# Substitutions in a minibinder against a universal stress protein

The binder covered a strand at the edge of a β-sheet on its target, a universal stress protein from Actinomycetota, along with parts of the neighbouring helices. The strand offered backbone hydrogen bonds and a run of valines, bordered by aromatic and positively charged side chains. The 80-residue minibinder paired its third strand with this edge and laid its first helix alongside.

Target sequence: MSTDSTAPATPTRTDYGRIVVGVDGSDASKDALRWAHRQATYTGSELVAVGVWSYVTMSYPTMSGYVPTVNDIDLEGDTRALLEQVVKEVLDGAPVRLVVTEGHPAEVLTRFSESADLVVLGCRGHGGFVGALVGSVSQHVVSHASCPVVVVRHPKEPHR

Starting binder: MSLIEMLRKMIESDEILDVSMRPEPLEGGRVRFHLLFENRRRDDDGDVVEEEFEVFPVVEPEEEEEFMRFMRRVIRRVRQ

All structures and effects on binding here are a computer model's estimates, and none was measured. Each round altered the incumbent, the best design up to that point. Target residues are labelled as such, and all others belong to the binder.

## Round 1: S13->H

S13->H, in the first helix, was expected to enhance affinity and became part of the incumbent. Serine and histidine both rested against target Y42, but the imidazole ring may have offered the tyrosine a broader surface. The gain came although D14 lost its salt bridge to target R38.

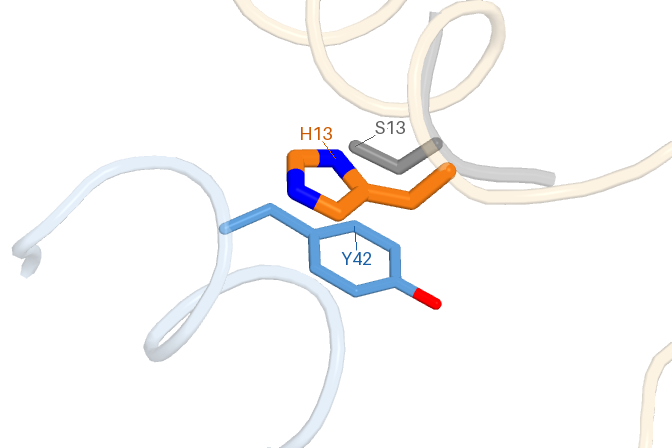
S13->H beside target Y42, with the old side chain in gray, the new one in orange and the target in blue. The close-ups each come from a single predicted structure, whose polar contacts are dashed; the text follows the consensus of the predictions, so the two can differ.

## Round 2: E51->L

E51->L, in the third strand, was predicted to reduce affinity and was dropped. Glutamate had formed a salt bridge with target R38, whereas the uncharged leucine found no lasting partner. D14 also let go of target Y42, and new contacts from M10 and R32 apparently did not compensate.

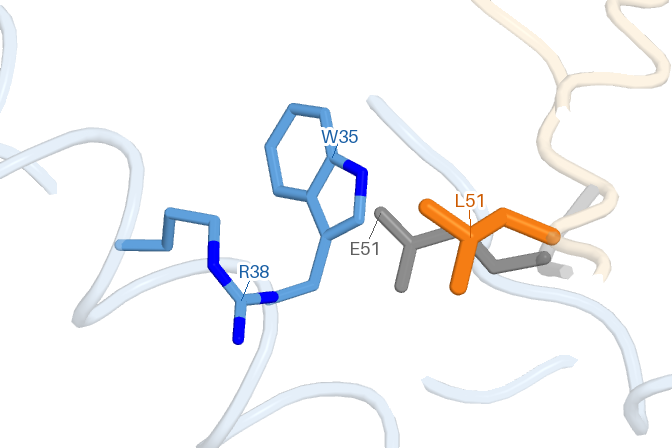
E51->L with target W35 and R38.

## Round 3: F56->Y

F56->Y left expected affinity about the same, so the incumbent stayed. Both rings lay against target V142 and V151 from the third strand, and the backbone remained hydrogen-bonded to target V149. The site seemed to accommodate the hydroxyl without benefiting from it.

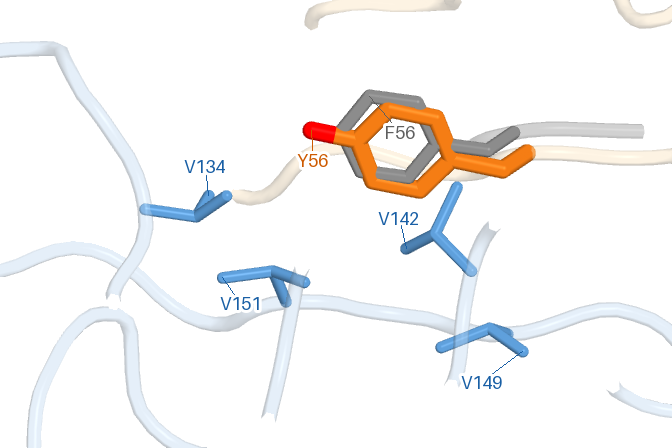
F56->Y among target V134, V142, V149 and V151.

## Round 4: E50->K/F53->E/F56->L

E50->K/F53->E/F56->L was expected to reduce affinity greatly and was discarded. E50 had only grazed the target, while F53 had nestled against target W35, V150 and V152, and F56 against target V142 and V151. The variant could not be placed reliably, so its contacts were unknown. Replacing one ring with a charge and the other with a smaller group plausibly undermined the strand's nonpolar packing.

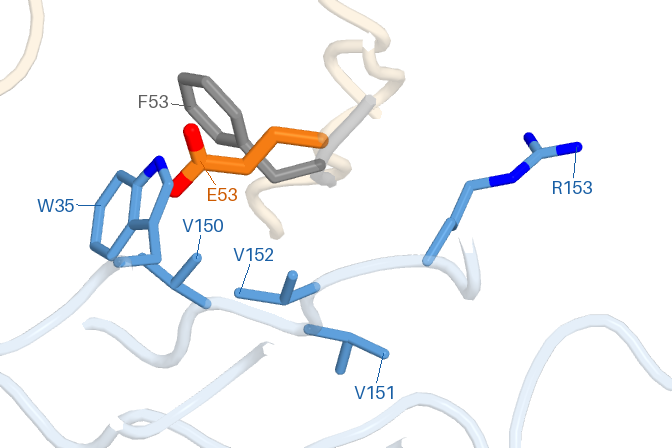
F53->E, overlaid on the incumbent's pose, with target W35 and V150 to R153.

## Round 5: H13->N

With H13->N, predicted affinity fell, and histidine was retained. Asparagine still touched target Y42, but the binder shifted and F56 lost its backbone hydrogen bond to target V149. D14 regained its salt bridge to target R38. As histidine had outperformed both serine and asparagine, a ring probably suited this spot better than a small polar group.

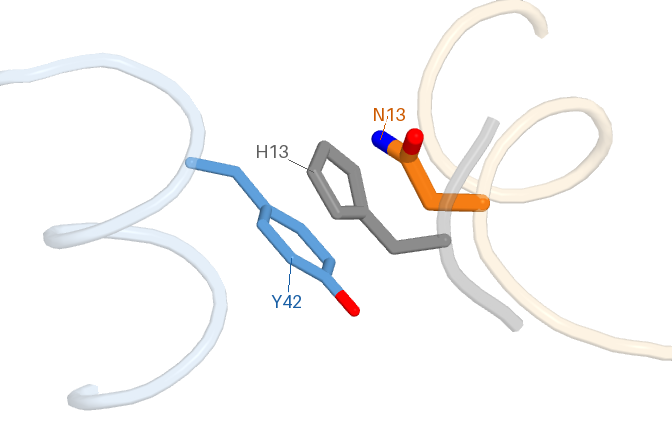
H13->N next to target Y42.

## Round 6: M10->L/D14->Y/R41->T

M10->L/D14->Y/R41->T was expected to reduce affinity and was set aside. In the first helix, L10 reached target Q39, L118 and V150. Loop residue 14 exchanged its hydrogen bond to target Y42 for bonds to target W35 and Q39, while T41, in the second strand, scarcely reached target R38. M1 and M6 lost packing, so the new contacts may have come at the expense of established ones.

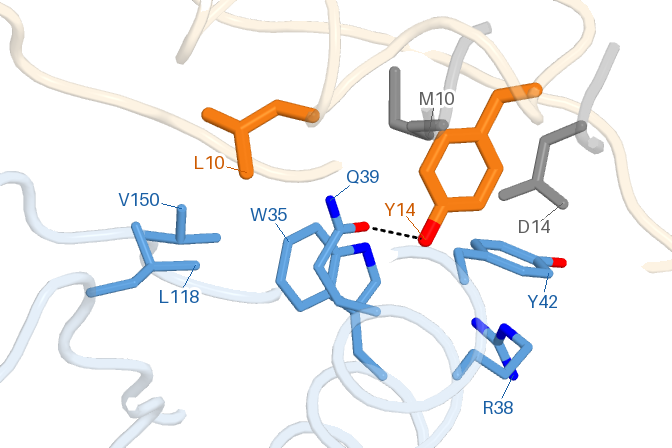
D14->Y and M10->L with target W35, R38, Q39, Y42, L118 and V150.

## Round 7: L3->E

A large reduction in affinity was predicted for L3->E, which was rejected. Leucine, near the start of the first helix, had leaned on target P148, and glutamate made no stable contact. M1 also left target T43, and D14 left target Y42. A carboxylate is a poor match for proline's nonpolar ring, and the change may have loosened the helix's hold.

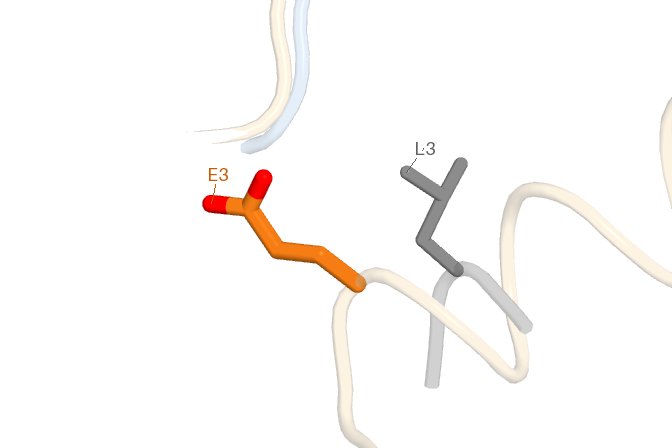
L3->E, with the old binder overlaid on the new pose and no target residue near enough to draw.

## Round 8: F56->E

F56->E was expected to reduce affinity sharply, and the incumbent stood. Glutamate only brushed target V142 and V149, losing both the ring's packing and the backbone hydrogen bond. This suggested that a side chain suited to the valines also helped keep the strands paired.

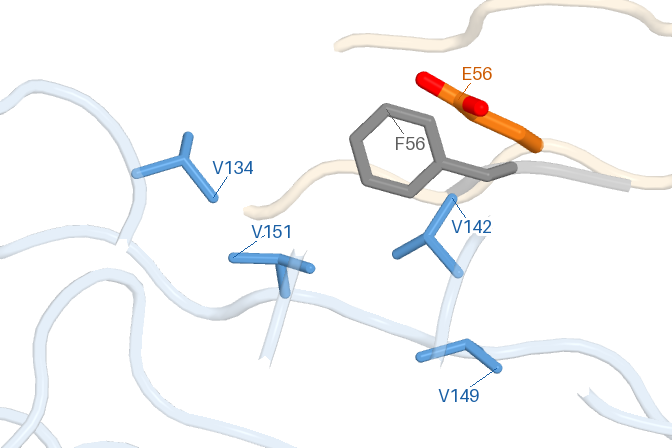
F56->E among target V134, V142, V149 and V151.

## Round 9: K9->R/E51->D/F53->V

K9->R/E51->D/F53->V greatly reduced predicted affinity and was not kept. R9, in the first helix, held target T43 but lost target Y42, and D51 preserved the salt bridge to target R38. V53 touched target W35 but fell short of target V150 and V152. That missing packing was a likely cause, although the substitution was not tested alone.

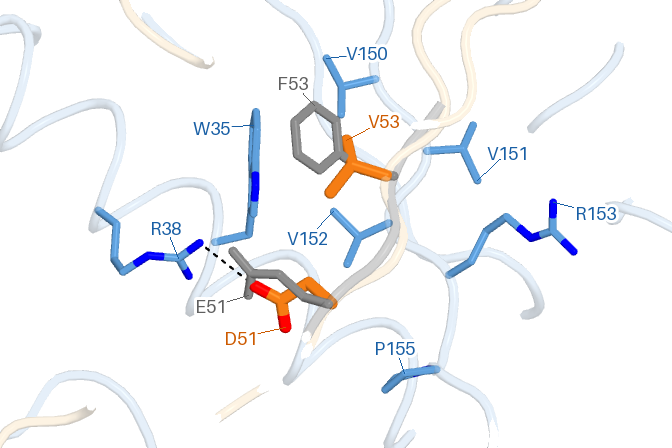
F53->V and E51->D with target W35, R38, V150 to R153 and P155.

## Round 10: L36->H/E54->D/F56->Y

L36->H/E54->D/F56->Y was expected to enhance affinity, and all three substitutions were carried forward. H36, in the second strand, lay against target R153 as leucine had. D54 kept its backbone bond to target V151 and formed a salt bridge with target R153, while E52 lost its own. Y56 preserved phenylalanine's contacts. Because F56->Y alone had been neutral, the benefit plausibly arose around the arginine.

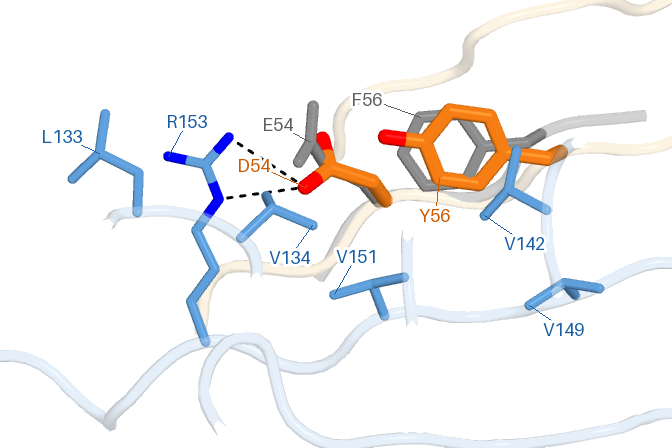
F56->Y and E54->D with target L133, V134, V142, V149, V151 and R153.

## Round 11: K9->R/F53->Y/D54->N

For K9->R/F53->Y/D54->N, expected affinity dropped steeply, leaving the incumbent in place. R9 added a hydrogen bond to the backbone of target T43, but Y53 lost touch with target V152. Neutral N54 gave up the salt bridge to target R153, and H36 also lost contact with that residue. Either the hydroxyl in a nonpolar site or the missing charge could have been responsible.

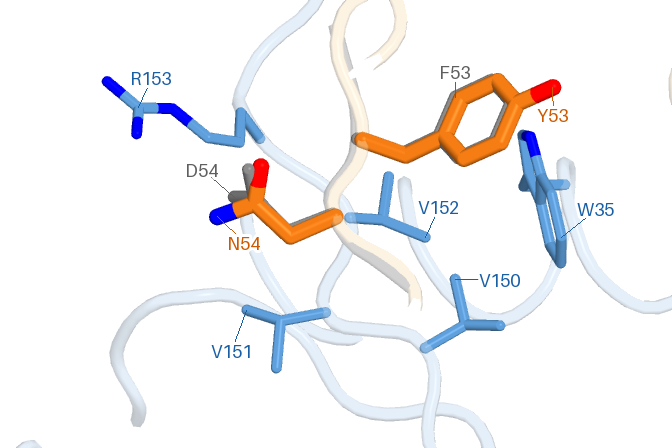
F53->Y and D54->N with target W35 and V150 to R153.

## Round 12: P57->A

P57->A was predicted to enhance affinity and joined the incumbent. Proline had hardly reached target P148, whereas alanine settled against it. Proline restricts the backbone and lacks an amide hydrogen, so removing it may have let the third strand fit more comfortably.

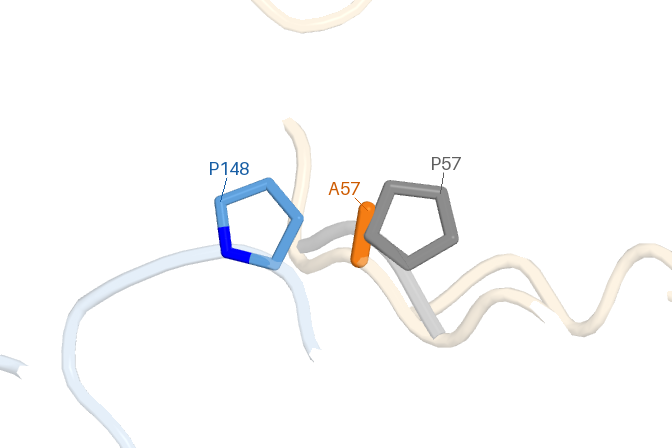
P57->A beside target P148.

## Round 13: K9->R/R41->A/E52->S

K9->R/R41->A/E52->S made little difference to expected affinity and was not adopted. R9 hydrogen-bonded to the backbone of target Y42, A41 removed a positive charge near target R38, and S52 kept the backbone bond to target R153. However, the salt bridge from D14 to target R38, present again in the incumbent, was lost. Gains and losses may have cancelled.

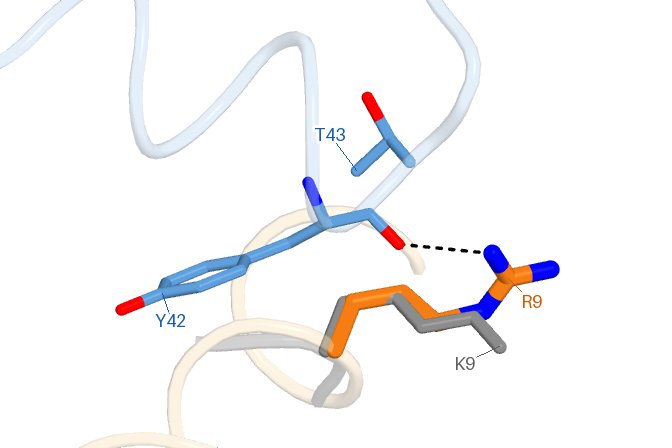
K9->R with target Y42 and T43.

## Round 14: I16->L/D54->E/Y56->F

Predicted affinity held steady with I16->L/D54->E/Y56->F, and the incumbent remained. Residue 16, in the first strand, had no persistent target contact in either form. E54 kept the salt bridge to target R153, and F56 packed as tyrosine had. Undoing two of round 10's substitutions at no apparent cost hinted that H36 mattered, though it was never isolated.

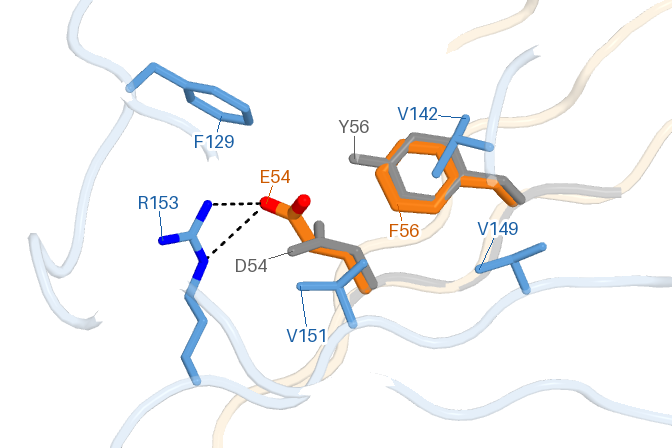
Y56->F and D54->E with target F129, V142, V149, V151 and R153.

## Round 15: R32->Y/R41->F/Y56->F

R32->Y/R41->F/Y56->F was expected to leave affinity essentially unchanged and was passed over. In the second strand, Y32 lost arginine's hydrogen bond to the backbone of target S143, while F41 touched target R38 without a like charge. F56 kept the ring's contacts, and E52 gained a salt bridge to target K156. These exchanges may have been minor or offset one another.

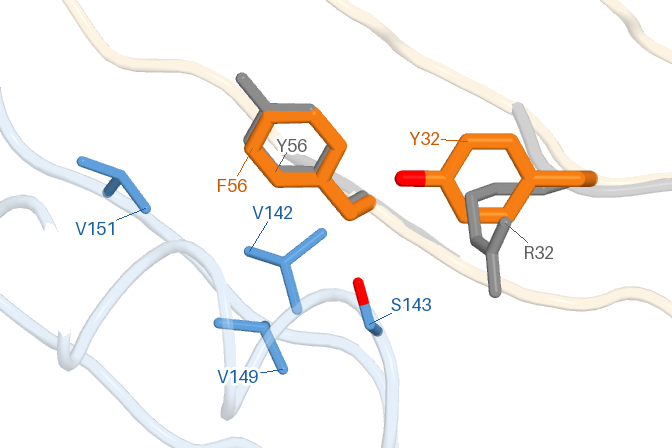
Y56->F and R32->Y with target V142, S143, V149 and V151.

## Round 16: K9->F

No appreciable change in affinity was predicted for K9->F, so lysine stayed. Both side chains lay against target Y42 and T43, suggesting that lysine's hydrocarbon stem already supplied the useful packing.

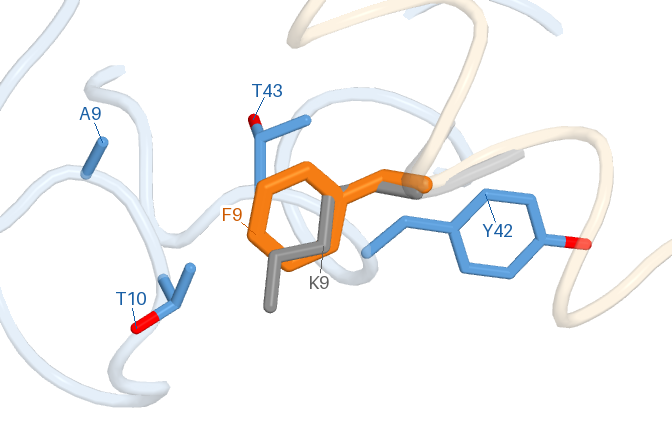
K9->F with target A9, T10, Y42 and T43.

## Round 17: E52->I

E52->I was roughly neutral for expected affinity and was not taken up. Isoleucine kept both the backbone hydrogen bond and the packing with target R153, neither of which requires a negative charge.

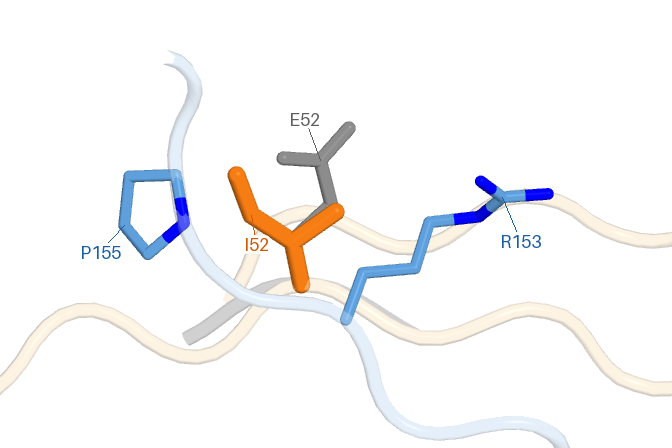
E52->I with target R153 and P155.

## S13->H/L36->H/E54->D/F56->Y/P57->A together

The best design emerged from round 12 and carried S13->H/L36->H/E54->D/F56->Y/P57->A. Together these substitutions were expected to enhance affinity greatly over the start, and the interface was modelled with confidence.

Final binder: MSLIEMLRKMIEHDEILDVSMRPEPLEGGRVRFHLHFENRRRDDDGDVVEEEFDVYAVVEPEEEEEFMRFMRRVIRRVRQ

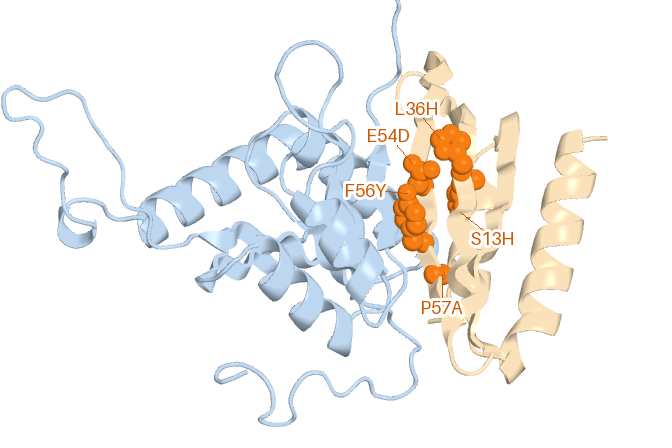
The whole final complex, with the target in pale blue, the binder in pale orange and the substituted side chains as orange spheres.

## What this target wants from a binder

The predictions favored a third strand paired with target V149, V151 and R153 through the backbones of residues 56, 54 and 52, with aromatic side chains covering the adjacent nonpolar surface. Position 56 accepted phenylalanine or tyrosine. Position 53 appeared to need phenylalanine, as every variant replacing it fared much worse, though all carried other substitutions.

Around this core, the predictions favored leucine at 3 and alanine at 57 against target P148, and histidine at 13 against target Y42. Acidic residues at 51 and 54 complemented target R38 and R153, with histidine at 36 a possible help. Positions 9 and 52 tolerated quite different side chains, as did 41 in some combinations.

The changes to avoid were charges at the nonpolar positions 3, 53 and 56, loss of the acid at 51 or probably 54, and proline at 57. Extra contacts did not reliably enhance predicted affinity when established ones were lost along the way.